# Nanobody variants against bacterial ATP synthase subunit delta

The target was the delta subunit of bacterial ATP synthase, which helps link the enzyme's catalytic head to its peripheral stalk.

Target sequence: MSTLRASNRYAKALLDLARERQALDVIKSNCDSLLSVLKESRDFRVFLKSPVIKPEQKLKTLENVFAAQLDPLMNLFLSLLVKHGREAHLEDVLEKYTSLYLAEKKVVRARVASASILNPEQVNQLLDLLKSPETSDVQLEQVVDENLIGGFVLRVEDRQIDASVSSALSKLEREFDKNLYIADF

Starting nanobody: QVQLVETGGGLVQPGGSLRLSCTASGYALLLFTMNWVRQAPGKGLEWLSGISGFGGNIYYVDSVKGRFTISRDNAKNTLYLQMNSLQPDDTAVYFCARTDSPRDIGDPRTYWGQGTQVTVSS

The predicted pose of the binder on its target:
């Protein structure tokens, strides 16, 4: 079984428990803190990967460092990873939780490519179009592609756009000099 | 801002003891390797002791082994150096320093405290 598949299963389990306890946001904040420590502390990365530190000692050390700083659910989850021998993959698990969290919060990620930078009004129209009662945030990346003749190409990378968004995009296309293209759903 | 502040220096008679403290703001000391370094008058920097983050491997230079003890209190975010059997040649400014690895105080990413004066004199 691949390490990616195992990391996905642990992240999903954490998300499900966090949802049940109404702690999705707190656990996301804890993930951000732990990822920051993983990037800044060589000692933490070495500790997690050590084959010679016994699980009992890893558990004690994690408790000493993090018990007061993390939600009890996150501390329990770290303990589970150590007991299952998966603590070396902590970064992968936390990154997957973040992806699942963004999907749970209905964050839409999109990329727009245009021949020149879009003015603020055009950007706001795109943002408004991508927002819906079911979307809590839109993360829009702008890219200038001088090879485009005019208009823009919009790619929406999150899984599904419903029919109402497609219809609204068609209406917006008619307002933008007929050069608006939708490259991908 | 990251700051390290040393306290506990002062004047002591030969054979006496002092405990130095180093308190950090801006980050948890337990996450990093911490060191004690001193500079005697007219001398260069001398590394004395280090404690690794997580698991706490502890290191001493031979000249202070048995007399000096490094420790850390996670709840107070404070590094300590207990100094016993002090002699006049222990007179120096004492610094705490954060490094990636023990003893590696020449790295540009090293964070230094401002130092505390220790004077051993009769």
């Amino acid at each position: 079984m691949s390490t990616l598949r195992a990391s996905n299963r642990y992240a999903k389990a954490l998300l499900d428990l966090a949802r049940e306890r109404q702690a999705l946001d707190v656990i996301k904040s804890n993930c951000d803190s732990l990822l920051s420590v993983l990037k800044e502390s060589r000692d933490f990365r070495v500790f997690l990967k050590s084959p010679v530190i016994k699980p009992e000692q890893k558990l004690k050390t994690l408790e000493n460092v993090f018990a007061a700083q993390l939600d009890p659910l996150m501390n329990l989850f770290l303990s589970l990873l150590v007991k299952h021998g998966r603590e070396a993959h902590l970064e992968d698990v936390l990154e997957k939780y973040t992806s699942l969290y963004l999907a749970e919060k209905k964050v839409v990620r999109a990329r727009v490519a245009s021949a020149s930078i879009l003015n603020p009004e055009q950007v706001n129209q795109l943002l408004d179009l991508l927002k819906s009662p079911e979307t809590s945030d839109v993360q829009l990346e702008q890219v200038v592609d001088e090879n485009l003749i005019g208009g823009f190409v919009l790619r929406v990378e999150d899984r599904q756009i419903d029919a109402s968004v497609s219809s609204a995009l068609s209406k917006l296309e008619r307002e933008f000099d007929k050069n608006l293209y939708i490259a991908d759903f | 801002q990251v700051q390290l502040v040393e306290t506990g220096g002062g004047l002591v008679q030969p054979g006496g003891s002092l405990r130095l403290s180093c308190t950090a703001s801006g980050y948890a000391l337990l996450l990093f390797t911490m060191n004690w370094v001193r500079q005697a008058p007219g001398k260069g920097l001398e590394w004395l002791s280090g404690i690794s983050g997580f698991g706490g491997n502890i290191y001493y230079v031979d000249s202070v082994k048995g007399r000096f003890t490094i420790s850390r209190d996670n709840a107070k975010n404070t590094l300590y150096l207990q100094m016993n059997s002090l002699q006049p040649d222990d007179t120096a400014v004492y610094f705490c320093a954060r490094t990636d690895s023990p003893r590696d105080i020449g790295d540009p990413r090293t964070y230094w405290g401002q130092g505390t004066q220790v004077t051993v004199s009769s």

The site was mostly helical, taking in target V37, E40, R42 to R45, F47, T61, N64 to F66 and Q69, with S41 and I53 in loops. Numbering runs sequentially along each chain and follows no antibody scheme. All structures and binding effects here were computed rather than measured, so read them as predictions.

1. The first trial changed S to G at position 101, in the nanobody's CDR3. The starting design had no reliable placement on the target, so the serine had no contacts to assign. The predicted effect was neutral, and the start remained the best design so far. The glycine variant was also poorly placed, leaving little to interpret.

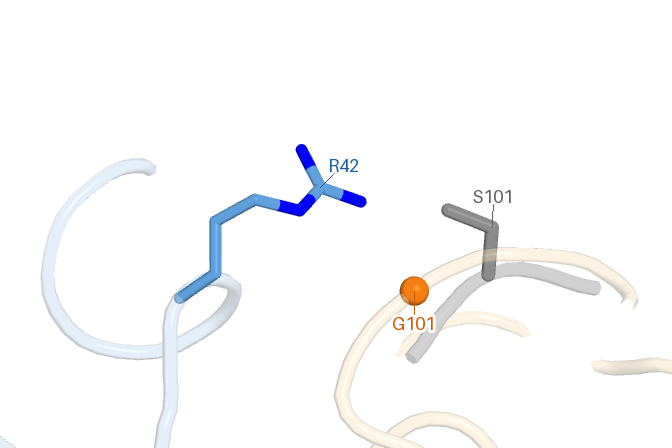
S to G at binder position 101 is shown with target R42, with the old side chain in gray, the new in orange and target residues in blue. These views use one predicted model apiece and draw its polar contacts as dashes; some don't hold up in repeat predictions, and the text doesn't count them.

2. Next door, D became Q at position 100, again with no trustworthy contacts for the old residue. This mutation was expected to enhance affinity and was carried forward. The nanobody now took a defined pose, with its Q100 hydrogen bonding to the backbone of target E40. Glutamine probably suited the spot because it reaches farther, can donate a hydrogen bond and brings no negative charge toward E40.

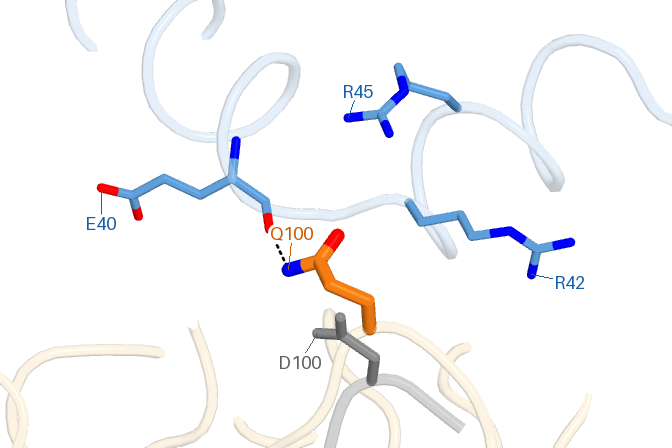
D to Q at binder position 100, with target E40, R42 and R45.

3. Two mutations came together: L to D at position 30 in CDR1 and S to D at position 52 in CDR2. The leucine had rested against target V65, and the serine had grazed target D43. The predicted effect was negative, and neither was kept. The pose became uncertain. A carboxylate is a poor neighbor for both valine and aspartate, so either change could have been responsible.

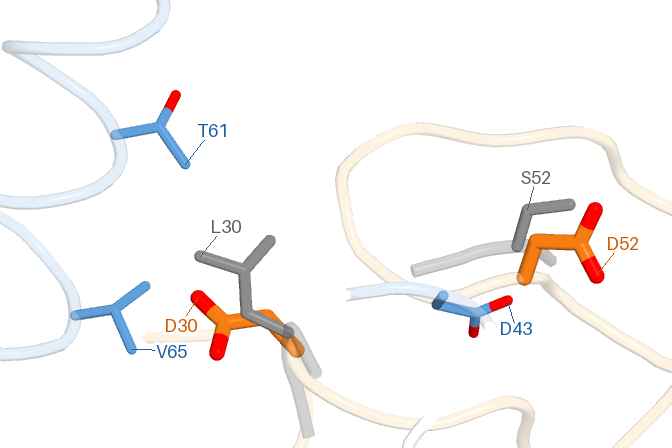
L to D at binder position 30 and S to D at position 52, with target D43, T61 and V65.

4. This trial combined G to Y at position 53 in CDR2 with Q to I at position 100. The glycine backbone had hydrogen bonded to target D43, and the glutamine to the backbone of target E40. The pair was expected to reduce affinity sharply and was dropped. No dependable pose remained. An isoleucine side chain cannot make glutamine's hydrogen bond, and tyrosine may have crowded CDR2, but their effects could not be separated here.

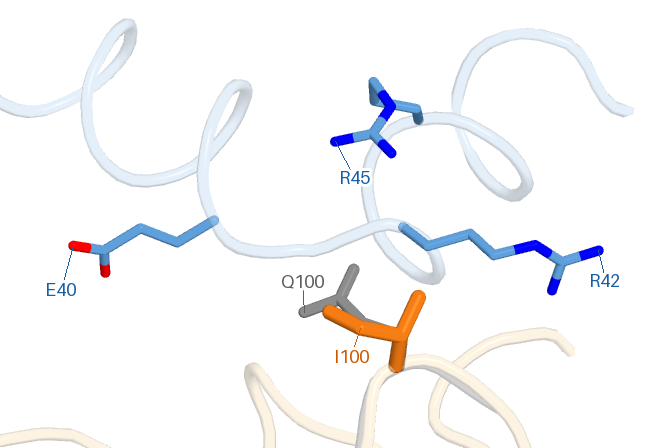
Q to I at binder position 100, laid onto the earlier design's pose, with target E40, R42 and R45.

5. Within CDR2, G became K at position 53 and F became V at position 54. The glycine had bonded to target D43, while the phenylalanine had lain against target D43, F44, F47, T61 and V65. The predicted effect was strongly negative, so the trial 2 design stood. The variant could not be placed with confidence. Any attraction between lysine and target D43 was presumably outweighed by a disturbed backbone, lost hydrophobic contact or both.

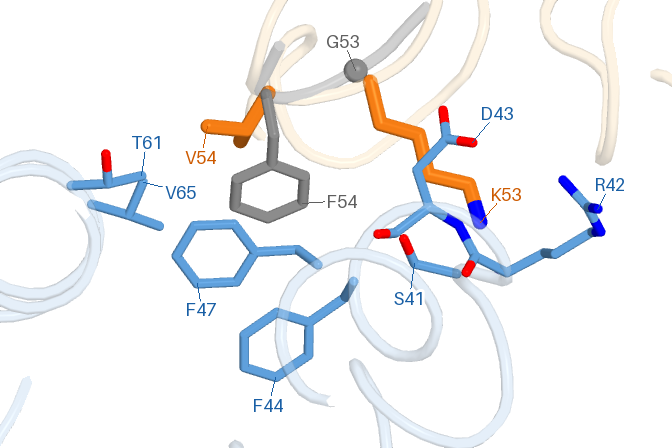
G to K at binder position 53 and F to V at position 54, laid onto the earlier design's pose, with target residues including D43, F44 and F47.

6. T to P at position 33 in CDR1 was paired with F to L at position 54. The threonine had hydrogen bonded to target D43 through both backbone and side chain, and the phenylalanine had covered the patch around target F44 and F47. Together they were expected to reduce affinity greatly, and the variant was set aside. Its pose was unresolved. Proline has neither a backbone NH nor a hydroxyl to offer D43, a plausible cause, though the trial isolated neither mutation.

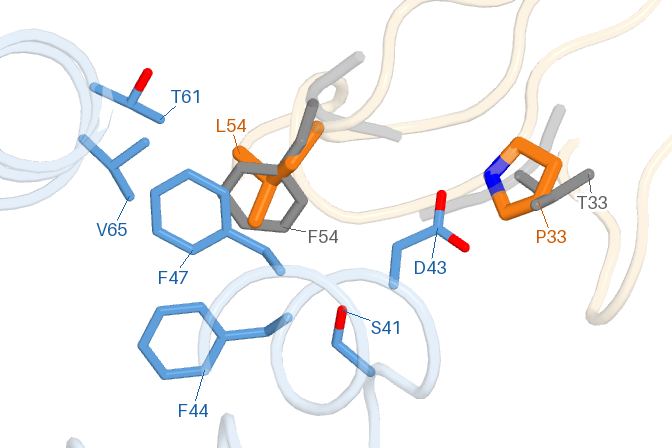
T to P at binder position 33 and F to L at position 54, with target residues including S41, D43, F44 and F47.

7. S became T at position 52, where the serine had made only glancing contact with target D43. The predicted effect was positive, making this the best design so far. Threonine touched D43 just as lightly, so the contacts did not explain the gain. Its branched side chain may have steadied the loop.

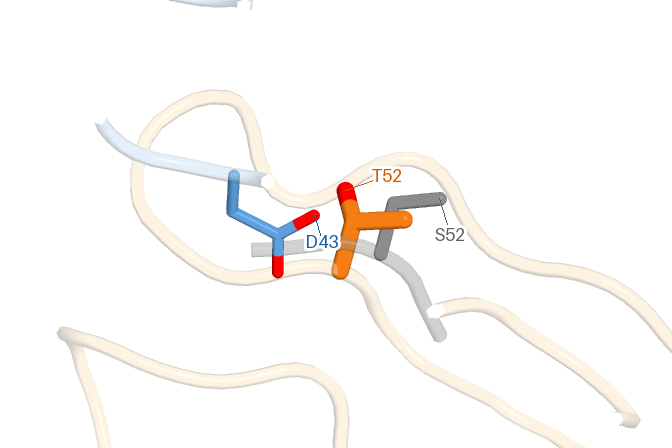
S to T at binder position 52, with target D43.

8. G to Y at position 53 was then tried alone, replacing the glycine whose backbone bonded to target D43. With a strongly negative predicted effect, it was not kept. This single mutation was enough to lose the defined pose, suggesting that the position needed glycine's small size or backbone freedom to approach D43.

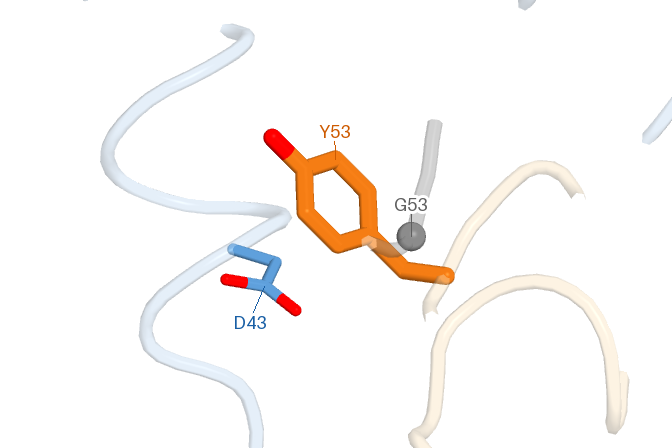
G to Y at binder position 53, with target D43.

9. F to V at position 54 also had its own trial, removing the ring that met target D43, F44, F47, T61 and V65. It was expected to reduce affinity substantially, and the trial 7 design stayed in place. No convincing pose emerged. Valine, short and branched close to the backbone, probably could not reach far enough into this largely hydrophobic patch.

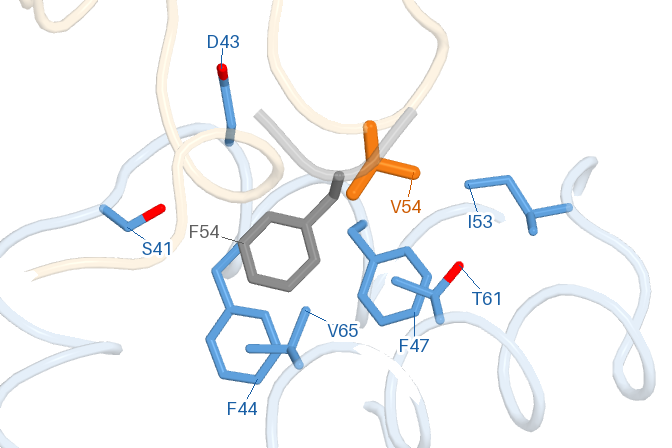
F to V at binder position 54, with target residues including F44, F47, T61 and V65.

10. In CDR1, L became Q at position 30, where the leucine had leaned on target V65. Here the predicted effect was positive, and the mutation was retained. Glutamine still lay against V65, while neighboring binder L31 lost its contact with that residue. The contacts offered no clear explanation, although a neutral polar tip might suit a partly exposed position.

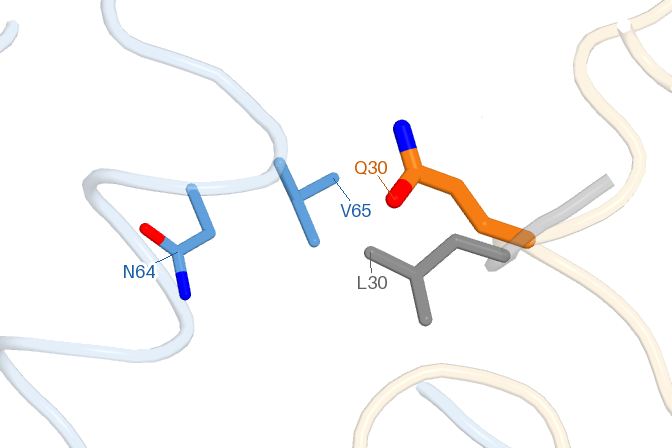
L to Q at binder position 30, with target N64 and V65.

11. The next trial changed Q to L at position 30 and Q to D at position 100. These glutamines had touched target V65 and bonded to the backbone of target E40, respectively. The combination was expected to reduce affinity, so both glutamines stayed. Leucine kept the V65 contact, but aspartate only brushed target E40, R42 and D43, without the hydrogen bond. This agreed with the separate results of trials 2 and 10.

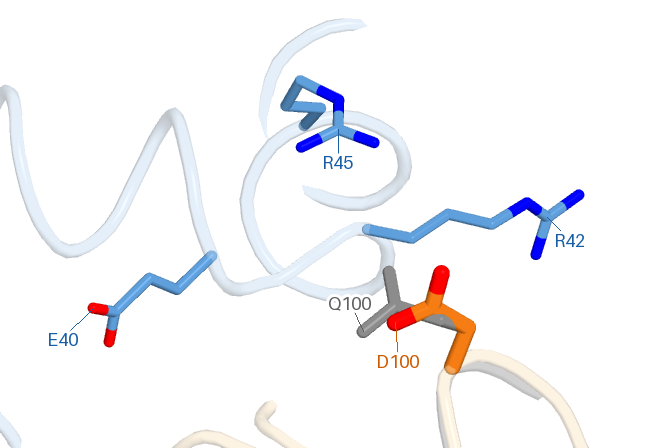
Q to D at binder position 100, with target E40, R42 and R45.

12. G to I at position 55 in CDR2 came with S to R at position 101. The glycine had made no consistent contact, and the serine had just reached target R42. The predicted effect was positive, and both joined the best design so far. Binder I55 nestled against target F47, I53 and Q57, binder R101 lay along target R42, and binder Q100 gained a hydrogen bond to the R42 backbone. The added packing may have outweighed repulsion between the arginines, but neither mutation could be credited alone.

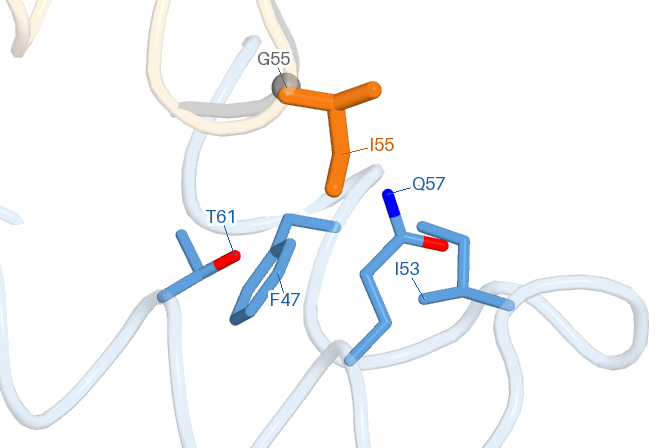
G to I at binder position 55, with target F47, I53, Q57 and T61.

13. F became G at position 54, and R became G at position 101. The phenylalanine had contacted target D43, F44, F47, T61, V65 and by now F66, while the arginine had flanked target R42. A large negative effect was predicted, and the pair was discarded. Binder G54 only skimmed target F47, G101 had no stable partner, and Q100 lost its bond to the target R42 backbone. Given trial 9, the vacated hydrophobic patch was a likely contributor.

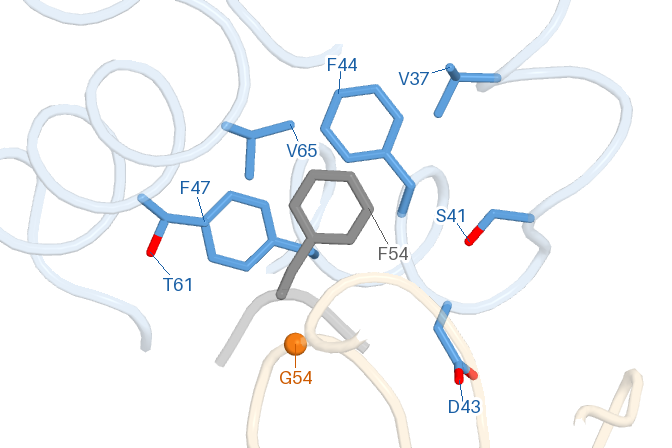
F to G at binder position 54, with target residues including F44, F47, T61 and V65.

14. I became Y at position 55, where the isoleucine had sat against target F47, I53 and Q57. The mutation was expected to reduce affinity markedly, so isoleucine was retained. Tyrosine touched target V46 and I53 and hydrogen bonded to target S50, but gave up F47 and Q57, and binder F54 lost contact with target F66. The larger ring probably shifted CDR2 at a cost the new bond did not repay.

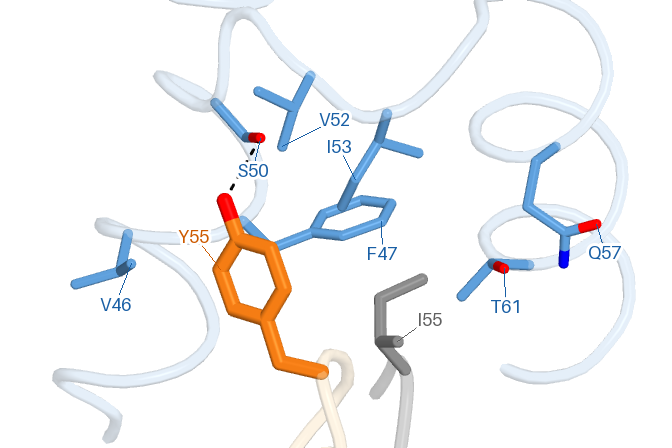
I to Y at binder position 55, with target residues including V46, F47, S50, I53 and Q57.

15. A to I at position 28 in CDR1 accompanied F to L at position 54. The alanine had made no lasting contact, whereas the phenylalanine had spanned target D43, F44, F47, T61, V65 and F66. The predicted effect was positive, and both were kept. Binder I28 met target V65 and Q69, while L54 held D43, F44, F47 and T61 but released V65 and F66. Binder Q100 lost its bond to the target R42 backbone. CDR1 may have compensated for leucine's shorter reach, though neither mutation was tested alone.

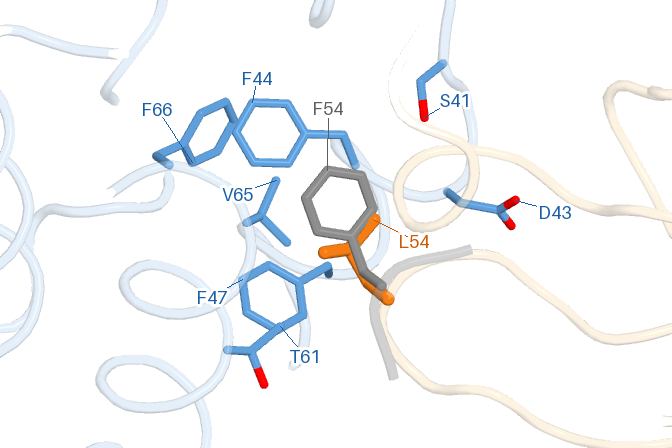
F to L at binder position 54, with target residues including D43, F44, F47, T61, V65 and F66.

The trial 15 design ranked best overall, with a confidently modelled interface and a strongly positive predicted effect relative to the start. It differed from the start by carrying I28, Q30, T52, L54, I55, Q100 and R101.

Final nanobody: QVQLVETGGGLVQPGGSLRLSCTASGYILQLFTMNWVRQAPGKGLEWLSGITGLIGNIYYVDSVKGRFTISRDNAKNTLYLQMNSLQPDDTAVYFCARTQRPRDIGDPRTYWGQGTQVTVSS

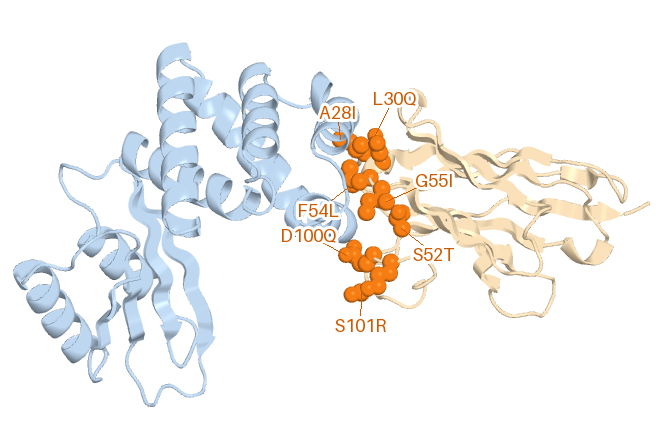
The whole final complex, with the target in pale blue, the binder in pale orange and side chains that differ from the start as orange spheres.

Against this target, the predictions favored neutral hydrogen-bonding groups facing the stretch from E40 to D43. Binder T33 and the backbone of G53 held target D43, the binder L31 backbone bonded to target S41, and binder Q100 reached the backbone of target E40. Binder F32 lay against the same stretch, and threonine was preferred to serine at position 52.

Alongside that polar center, they favored fitted hydrophobic side chains: leucine or phenylalanine at binder position 54 against target F44 and F47, and binder L31 against target V37, F44, V65 and F66. Glutamine was preferred to leucine at position 30. Binder I28 near target V65 and Q69, I55 against target I53, and R101 along target R42 extended the interface, although each arrived in a pair of mutations.

The predictions argued against a bulky residue at binder position 53, valine at 54, tyrosine at 55 and aspartate at 100. Proline at 33, aspartate at 30 or 52, glycine at 54 and isoleucine at 100 also looked worth avoiding, on the weaker evidence of combined mutations.